Changes to a nanobody modelled against nucleoid-associated protein ACD_44C00315G0010

The target was the bacterial nucleoid-associated protein ACD_44C00315G0010.

Target sequence: MADMSNLMKQAQAMQGKLQEIQKQIENLNVTGIAGAGSVKIEITGRHKAKKVEIDDSLLTNKPVLEELICAAFDDAVSKIEKASQDHLRLLTSDFSPDKDK

Starting nanobody, numbered sequentially along the chain: QVQLVESGGGLVQAGGSLRLSCAASGIISLIYDEGWYRQAPGKERELVAGIFIGSGRTYYADSVKGRFTISRDNAKNTVYLQMNSLKPEDTAVYYCAADLYYYETGSYWGQGTQVTVSS

Computed backbone of the complex, before any changes:
Amino acid sequence: MADMSNLMKQAQAMQGKLQEIQKQIENLNVTGIAGAGSVKIEITGRHKAKKVEIDDSLLTNKPVLEELICAAFDDAVSKIEKASQDHLRLLTSDFSPDKDK
Amino acid sequence: QVQLVESGGGLVQAGGSLRLSCAASGIISLIYDEGWYRQAPGKERELVAGIFIGSGRTYYADSVKGRFTISRDNAKNTVYLQMNSLKPEDTAVYYCAADLYYYETGSYWGQGTQVTVSS
């Protein structure tokens, strides 16, 4: 009886934390790079592209530019995935089985 | 971590040739591209040439096309820059750089090697 009420409160607290973490992930902003920064692609955690920077020397080599764009995008996605994992790890640290009380 | 060590720089007369080497060590399996960059005194660092590790495709700045060739020896994890028909304008410190998958710190850079082309 009282144990059920405490379980509900713990579940509600976790749900609130998950919503907060999801919002933080959506607001992430990362920059993927390739060619040591000759291509940079900035994306958000909502997967919106914000900015692309391309070194002028690449404008005359279409196949290489296309590969560098793909590589920069893959790097940006990897950074979003890493940051999302880090945010979730902090959540599980806060909600570890707690012997307090 | 990845370490990049450049070698092969020096003094050469205009019209001459040099071959730069960049040996990579450490967590090299995550490298997806490598390249050469140069910086002359008072100028910003600029792309010279690059290579994708997977496809083997190469790319060059317009100023070096036809004169410089980038290549890679996968067995030695070493990237080369063959520089032919050198001009005084090619004088700079040449840096090797690599990009890695799943790493949060930008590109990895070597310490650089000086190339000086006298007229």
């Amino acid at each position: 009886m009282a144990d059920m009420s405490n379980l509900m409160k713990q579940a509600q607290a976790m749900q609130g934390k998950l919503q907060e973490i999801q919002k933080q992930i959506e607001n992430l902003n990362v920059t993927g790079i390739a060619g040591a920064g000759s291509v940079k692609i900035e994306i958000t955690g909502r997967h919106k592209a914000k900015k692309v920077e391309i070194d002028d020397s690449l404008l005359t080599n279409k196949p290489v530019l296309e590969e560098l764009i793909c590589a920069a995008f893959d790097d940006a996605v990897s950074k979003i995935e890493k940051a999302s994992q880090d945010h979730l790890r902090l959540l599980t640290s806060d909600f570890s089985p707690d012997k307090d009380k | 971590q990845v370490q990049l060590v450049e070698s092969g720089g020096g003094l050469v007369q205009a019209g001459g040739s040099l071959r730069l080497s960049c040996a990579a060590s450490g967590i090299i399996s995550l490298i997806y591209d490598e390249g050469w960059y140069r910086q002359a005194p008072g100028k910003e660092r600029e792309l010279v040439a690059g290579i994708f590790i997977g496809s083997g495709r190469t790319y060059y700045a317009d100023s070096v096309k036809g004169r410089f060739t980038i290549s890679r020896d996968n067995a030695k994890n070493t990237v080369y820059l063959q520089m032919n028909s050198l001009k005084p304008e090619d004088t700079a410190v040449y840096y090797c750089a690599a990009d890695l998958y799943y790493y949060e710190t930008g590109s990895y850079w070597g310490q650089g090697t000086q190339v000086t082309v006298s007229s």

All structures and binding changes described here were computed, and none was observed in an experiment.

The first variant was D33E/S55E. The binder's D33, in CDR1, hydrogen-bonded to the backbone of target G35, while S55, in CDR2, had no lasting contact. When the pair was introduced into the starting design, predicted binding improved, and this variant became the template. E33 kept the hydrogen bond and also packed against target A34, a contact the binder's D99 gave up. Framework Y37 gained a hydrogen bond to the backbone of target A36. E55 made no steady contact, so the longer reach of E33 was the more obvious explanation, although the two changes were not separated.

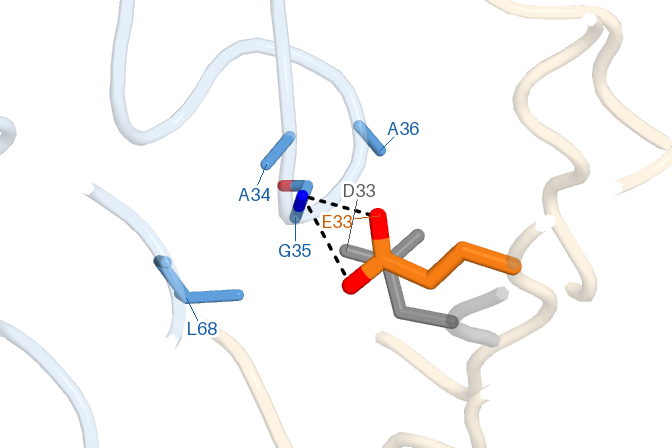
D33E beside target A34, G35, A36 and L68, with the old side chain in gray, the new one in orange and the target's residues in blue. Each close-up shows one of several predicted models, with close polar atoms joined by dashes; the text goes by what most predictions agree on, which may be fewer bonds.

T58L changed a CDR2 threonine that only grazed target E67. Of the template and this variant, neither was predicted to be the better binder, and T58 stayed. The leucine found no steady contact, so its larger hydrophobic surface presumably had nothing to bury against.

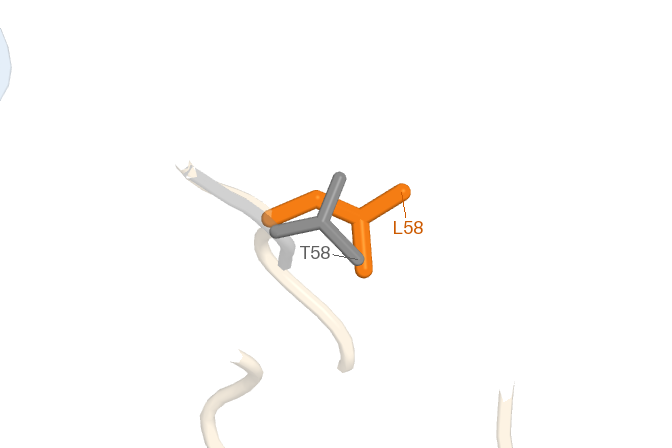
T58L, with no target residue near enough to be drawn.

T105G removed a CDR3 side chain that had no persistent contact with the target. The computed verdict was improved binding, and G105 joined the template. The glycine made no contact either, so the contacts did not explain the gain. Glycine allows backbone angles that a beta-branched threonine disfavors, which may have let the loop sit more comfortably.

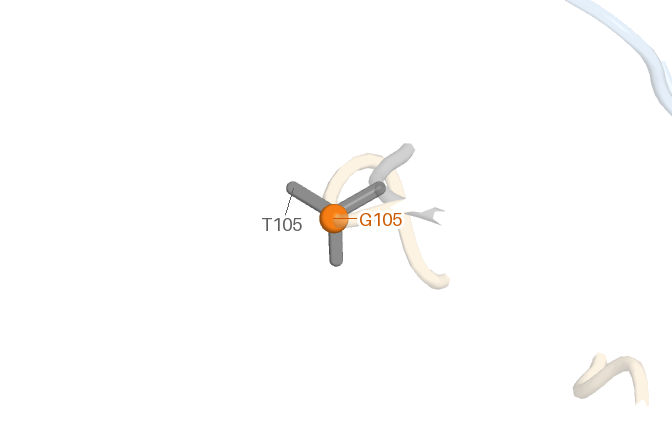
T105G, with no target residue within drawing range.

E33D/Y59F shortened the acid that touched target A34 and G35, and took the hydroxyl off a CDR2 tyrosine lying against target V64 and L68. With both in the template, modelled binding weakened, and they were dropped. F59 packed as the tyrosine had, whereas D33 held the G35 hydrogen bond but lost A34. That cast suspicion on the shorter acid, though this variant alone could not assign the loss.

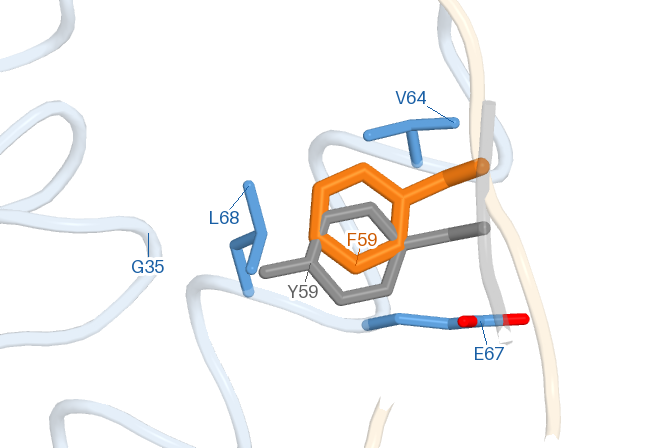
The Y59F change of the pair, with target G35, V64, E67 and L68.

G106S added a small side chain at a CDR3 glycine that just brushed target I33. Of the two designs, the template was the better predicted binder. The serine did no more than brush I33, and elsewhere the binder lost the hydrogen bond from Y32 to target D75 and the packing of Y102 on target K82. A side chain here may have shifted the loop and its neighbors.

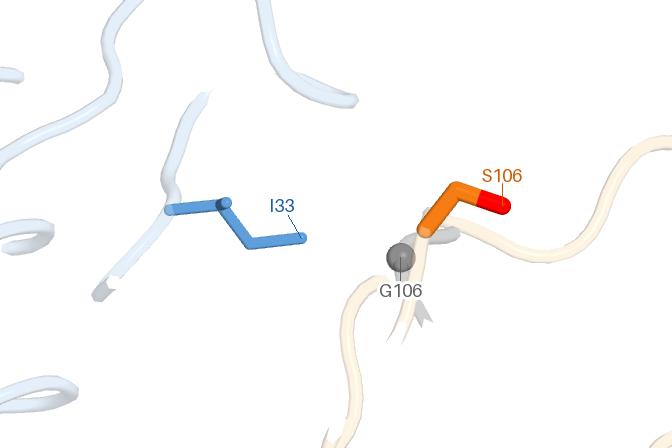
G106S next to target I33.

E33Q replaced the glutamate that contacted target A34 and G35 with an amide of nearly the same shape. The model's verdict was reduced binding, so E33 remained. Q33 still bonded to the G35 backbone, but the A34 packing went, as did the bond from the binder's Y32 to target D75. Taken with the aspartate variant, this suggested that the position benefited from both the length and the charge of glutamate.

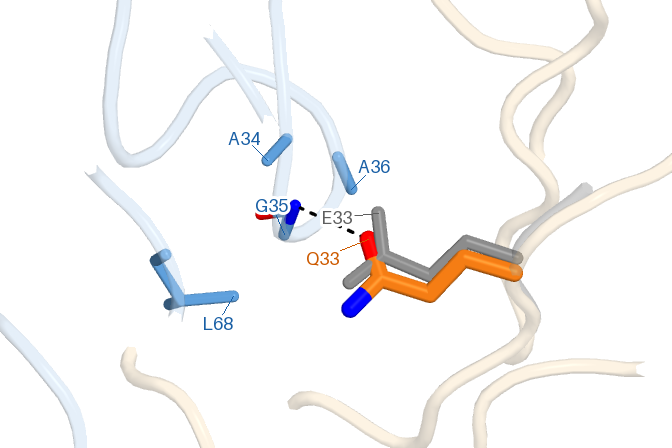
E33Q among target A34, G35, A36 and L68.

R57L/G106L put leucines in place of the CDR2 arginine that packed and formed a salt bridge with target E67, and of the glycine near target I33. When these went into the template, predicted binding fell sharply, and both were discarded. The model could not place the nanobody with confidence, so there were no new contacts to interpret. Leucine cannot form the salt bridge, and position 106 had already fared poorly with serine, so either change or both could have been responsible.

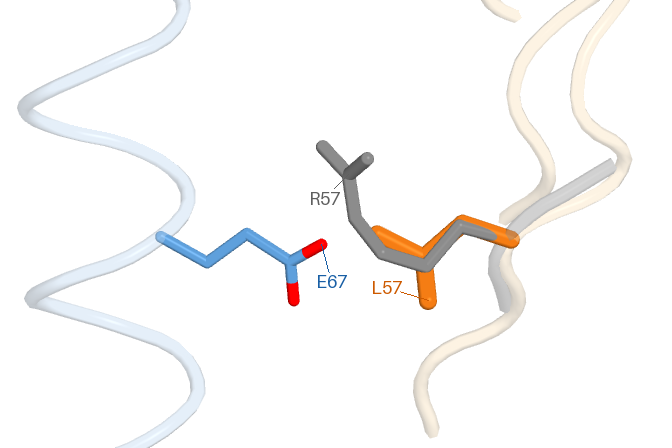
R57L near target E67, with the variant superimposed on the earlier design's pose.

F52H changed a CDR2 ring that rested on target E67 and A71. Between this variant and the template, the template was predicted to bind far better. The histidine still packed on E67 and even hydrogen-bonded to it, but no longer reached A71. This patch of helix seemed to need a broad nonpolar ring, and a new hydrogen bond was apparently poor compensation for burying a smaller, more polar one.

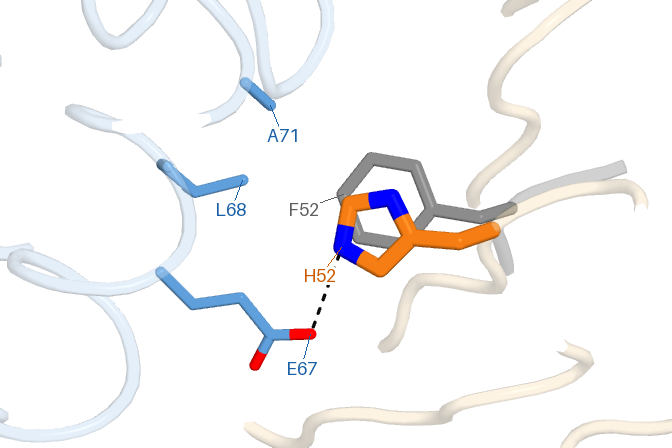
F52H against target E67, L68 and A71.

G106R placed a long, charged side chain at the glycine skirting target I33. The computed verdict was weaker binding, and the glycine was retained. Arginine also barely reached I33, while the binder's Y103 lost its backbone hydrogen bond to target K79 and its E104 stopped packing on that lysine. Small and large replacements had both cost contacts elsewhere, which suggested that G106 mattered for the shape of CDR3.

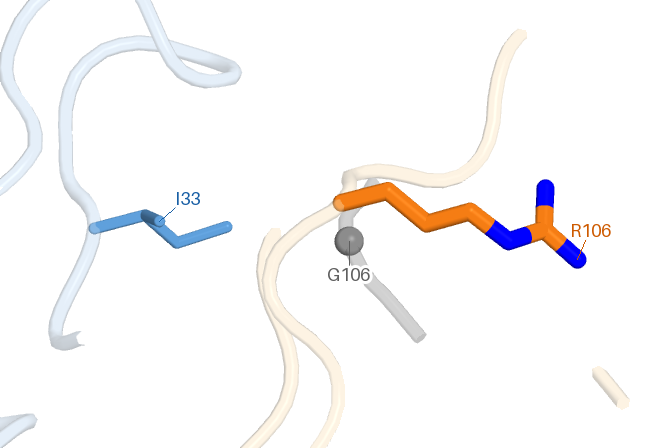
G106R next to target I33.

Y32I changed a CDR1 tyrosine that hydrogen-bonded to the backbone of target I33 and both packed on and hydrogen-bonded to target D75. With isoleucine in the template, modelled binding was much weaker, and the change was not kept. I32 made only glancing contact with D75, and the hydrogen bonds were gone. A short, branched hydrocarbon probably lacked both the reach and the polar tip that this site called for.

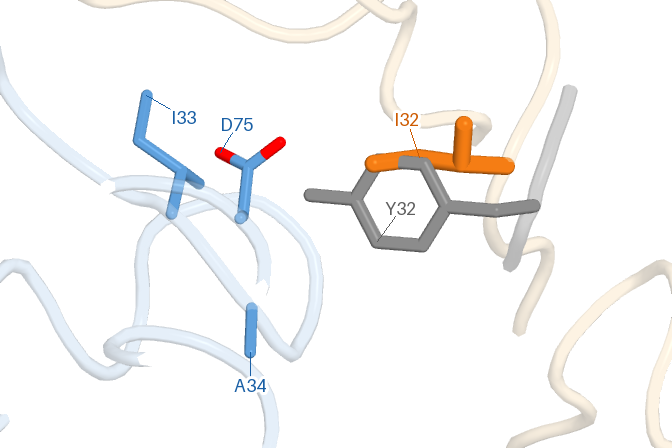
Y32I with target I33, A34 and D75.

Y32K put lysine at the same position, in place of the tyrosine linking target I33 and D75. Of the two designs, the variant was the better predicted binder, and it became the template. K32 kept the hydrogen bond to the I33 backbone and the packing on D75, though not the hydrogen bond to D75. Lysine has the length and the donor group that isoleucine lacked, and its charge may have suited the nearby aspartate, although no salt bridge was modelled. The binder's E33 lost its packing on target A34, and D99 its bond to the target G35 backbone, so neither contact appeared essential.

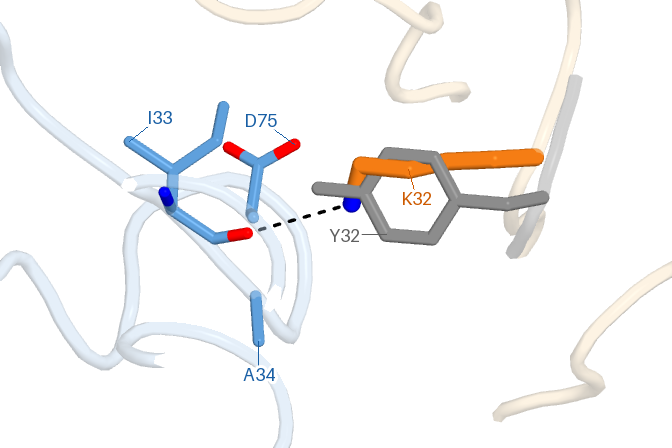
Y32K with target I33, A34 and D75.

Y102R changed a CDR3 tyrosine that lay against target S78 and K82. The predicted verdict was essentially unchanged binding, and the tyrosine stayed. Arginine preserved that packing, added hydrogen bonds to the side chain and backbone of S78, and formed a salt bridge with target E81. The cost of desolvating and ordering a flexible, charged side chain may have cancelled these additions.

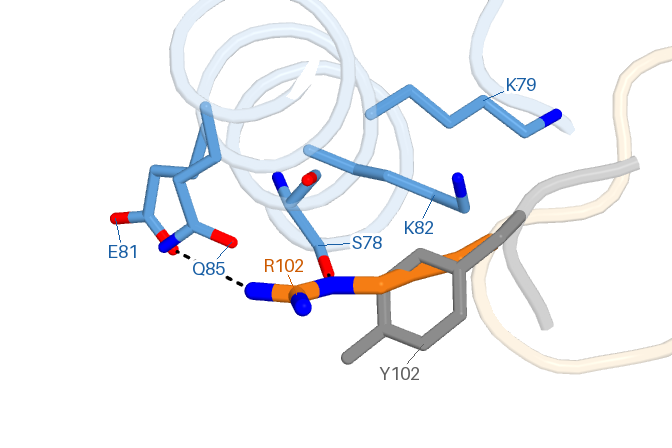
Y102R along target S78, K79, E81, K82 and Q85.

R57K exchanged one base for another at the salt bridge with target E67. When it was introduced, computed binding stayed about the same, and the template kept R57. Lysine reproduced both the packing and the salt bridge, suggesting that a long, positive side chain was enough, with no special need for a guanidinium group.

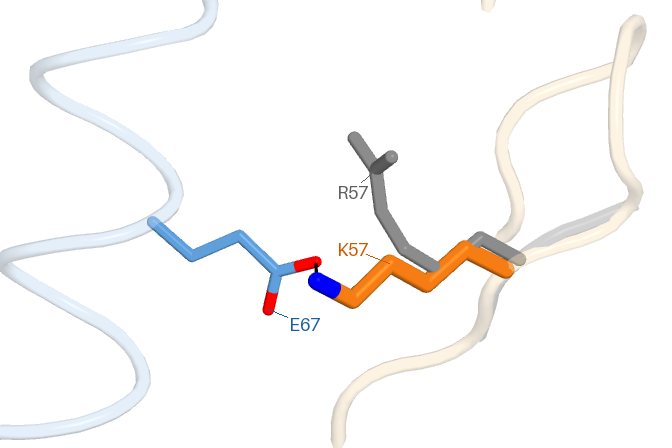
R57K opposite target E67.

Y59F, now on its own, removed the hydroxyl from the ring lying on target V64 and L68. Neither the variant nor the template came out ahead in the prediction, so Y59 remained. Phenylalanine covered the same hydrophobic residues, implying that the ring did the work. This also pointed to E33D as the likelier cause of the loss with E33D/Y59F, although the template had changed in between.

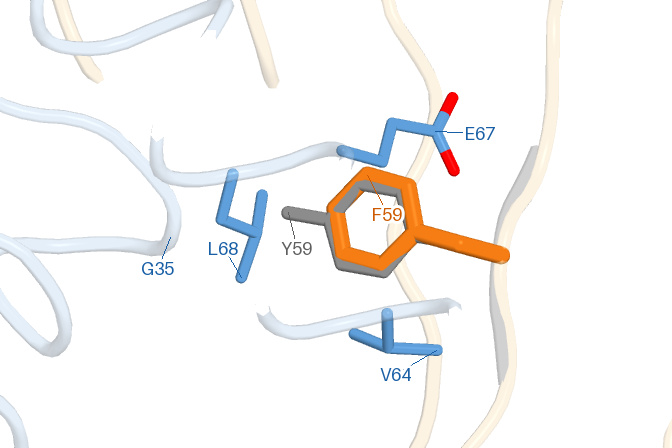
Y59F with target G35, V64, E67 and L68.

I28T changed a CDR1 isoleucine that had no regular contact with the target. The modelled verdict was no real change in binding, and it was not carried forward. Threonine also stayed clear of the target, as might be expected for a position outside the interface.

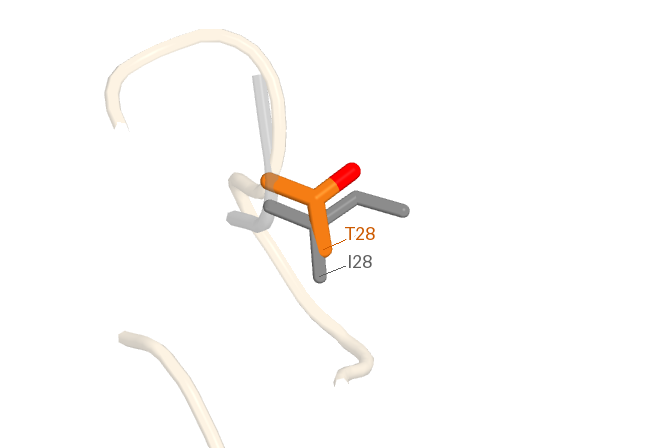
I28T, with no target residue close enough to show.

Y102V/Y103L replaced neighboring CDR3 tyrosines, the first packed on target S78 and K82, the second bonded through its own backbone to target K79. With both changes in the template, predicted binding weakened, and the tyrosines were kept. V102 lost its hold on S78 and K82 and only grazed K79. L103 packed on K79 but without the backbone hydrogen bond, and the binder's E104 no longer packed there. The smaller aliphatic side chains probably seated the loop less well on the helix, but their separate effects were unknown.

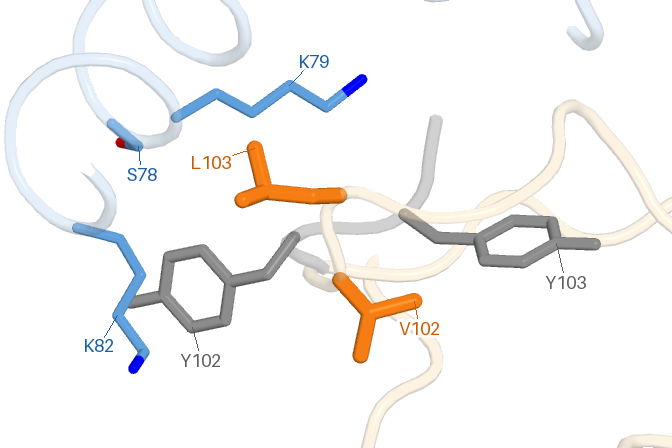
Y102V/Y103L with target S78, K79 and K82.

Y103F took the hydroxyl from the residue whose backbone bonded to target K79. Of the template and this variant, neither was computed to bind better, and Y103 stayed. F103 preserved the bond, consistent with a main-chain interaction that had no use for the hydroxyl.

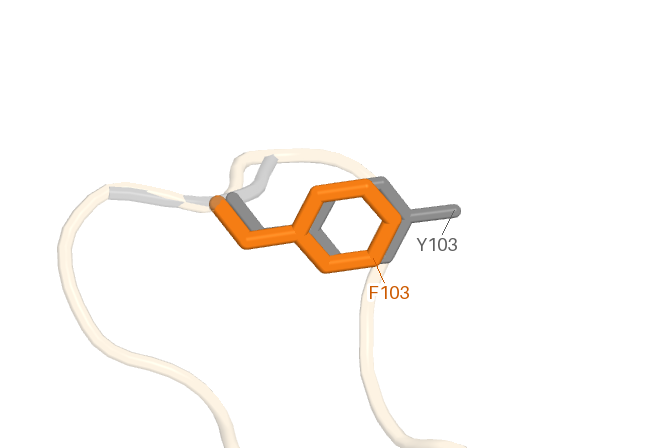
Y103F, with no target residue near enough to appear.

The best design overall was Y32K/D33E/S55E/T105G. It was predicted to bind far better than the starting nanobody, with moderate confidence in the modelled interface.

Final sequence: QVQLVESGGGLVQAGGSLRLSCAASGIISLIKEEGWYRQAPGKERELVAGIFIGEGRTYYADSVKGRFTISRDNAKNTVYLQMNSLKPEDTAVYYCAADLYYYEGGSYWGQGTQVTVSS

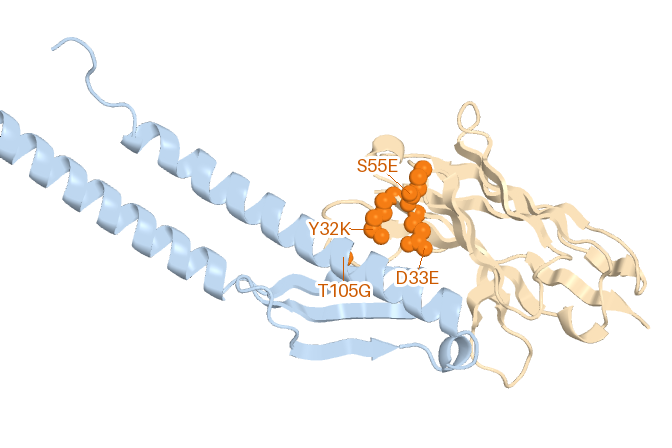
The whole final complex, with the target in pale blue, the binder in pale orange and the side chains that differ from the start as orange spheres.

The predictions favored a binder that met the target's I33 to A36 stretch with hydrogen bonds to its backbone, supplied by K32, E33, Y37 and D99, while S107 and W109 packed on target A36. Position 32 did best with a long side chain carrying a donor and reaching target D75, and position 33 with glutamate. Along the target helix, the model favored a nonpolar ring at binder position 52 over E67 and A71, arginine or lysine at 57 opposite E67, and tyrosine or phenylalanine at 59 over V64 and L68. Farther along, CDR3 met target S78, K79 and K82 with tyrosine or arginine at 102, either tyrosine or phenylalanine at 103, and E104, which formed a salt bridge with K79 but was never varied. Glycine was preferred at 105 and 106.

The changes to avoid, on these predictions, were a short hydrophobic residue at 32, histidine at 52, glutamine or probably aspartate at 33, side chains at 106, and smaller aliphatic residues at 102 and 103 together. Added polar contacts, as at 52 and 102, did not by themselves improve predicted binding.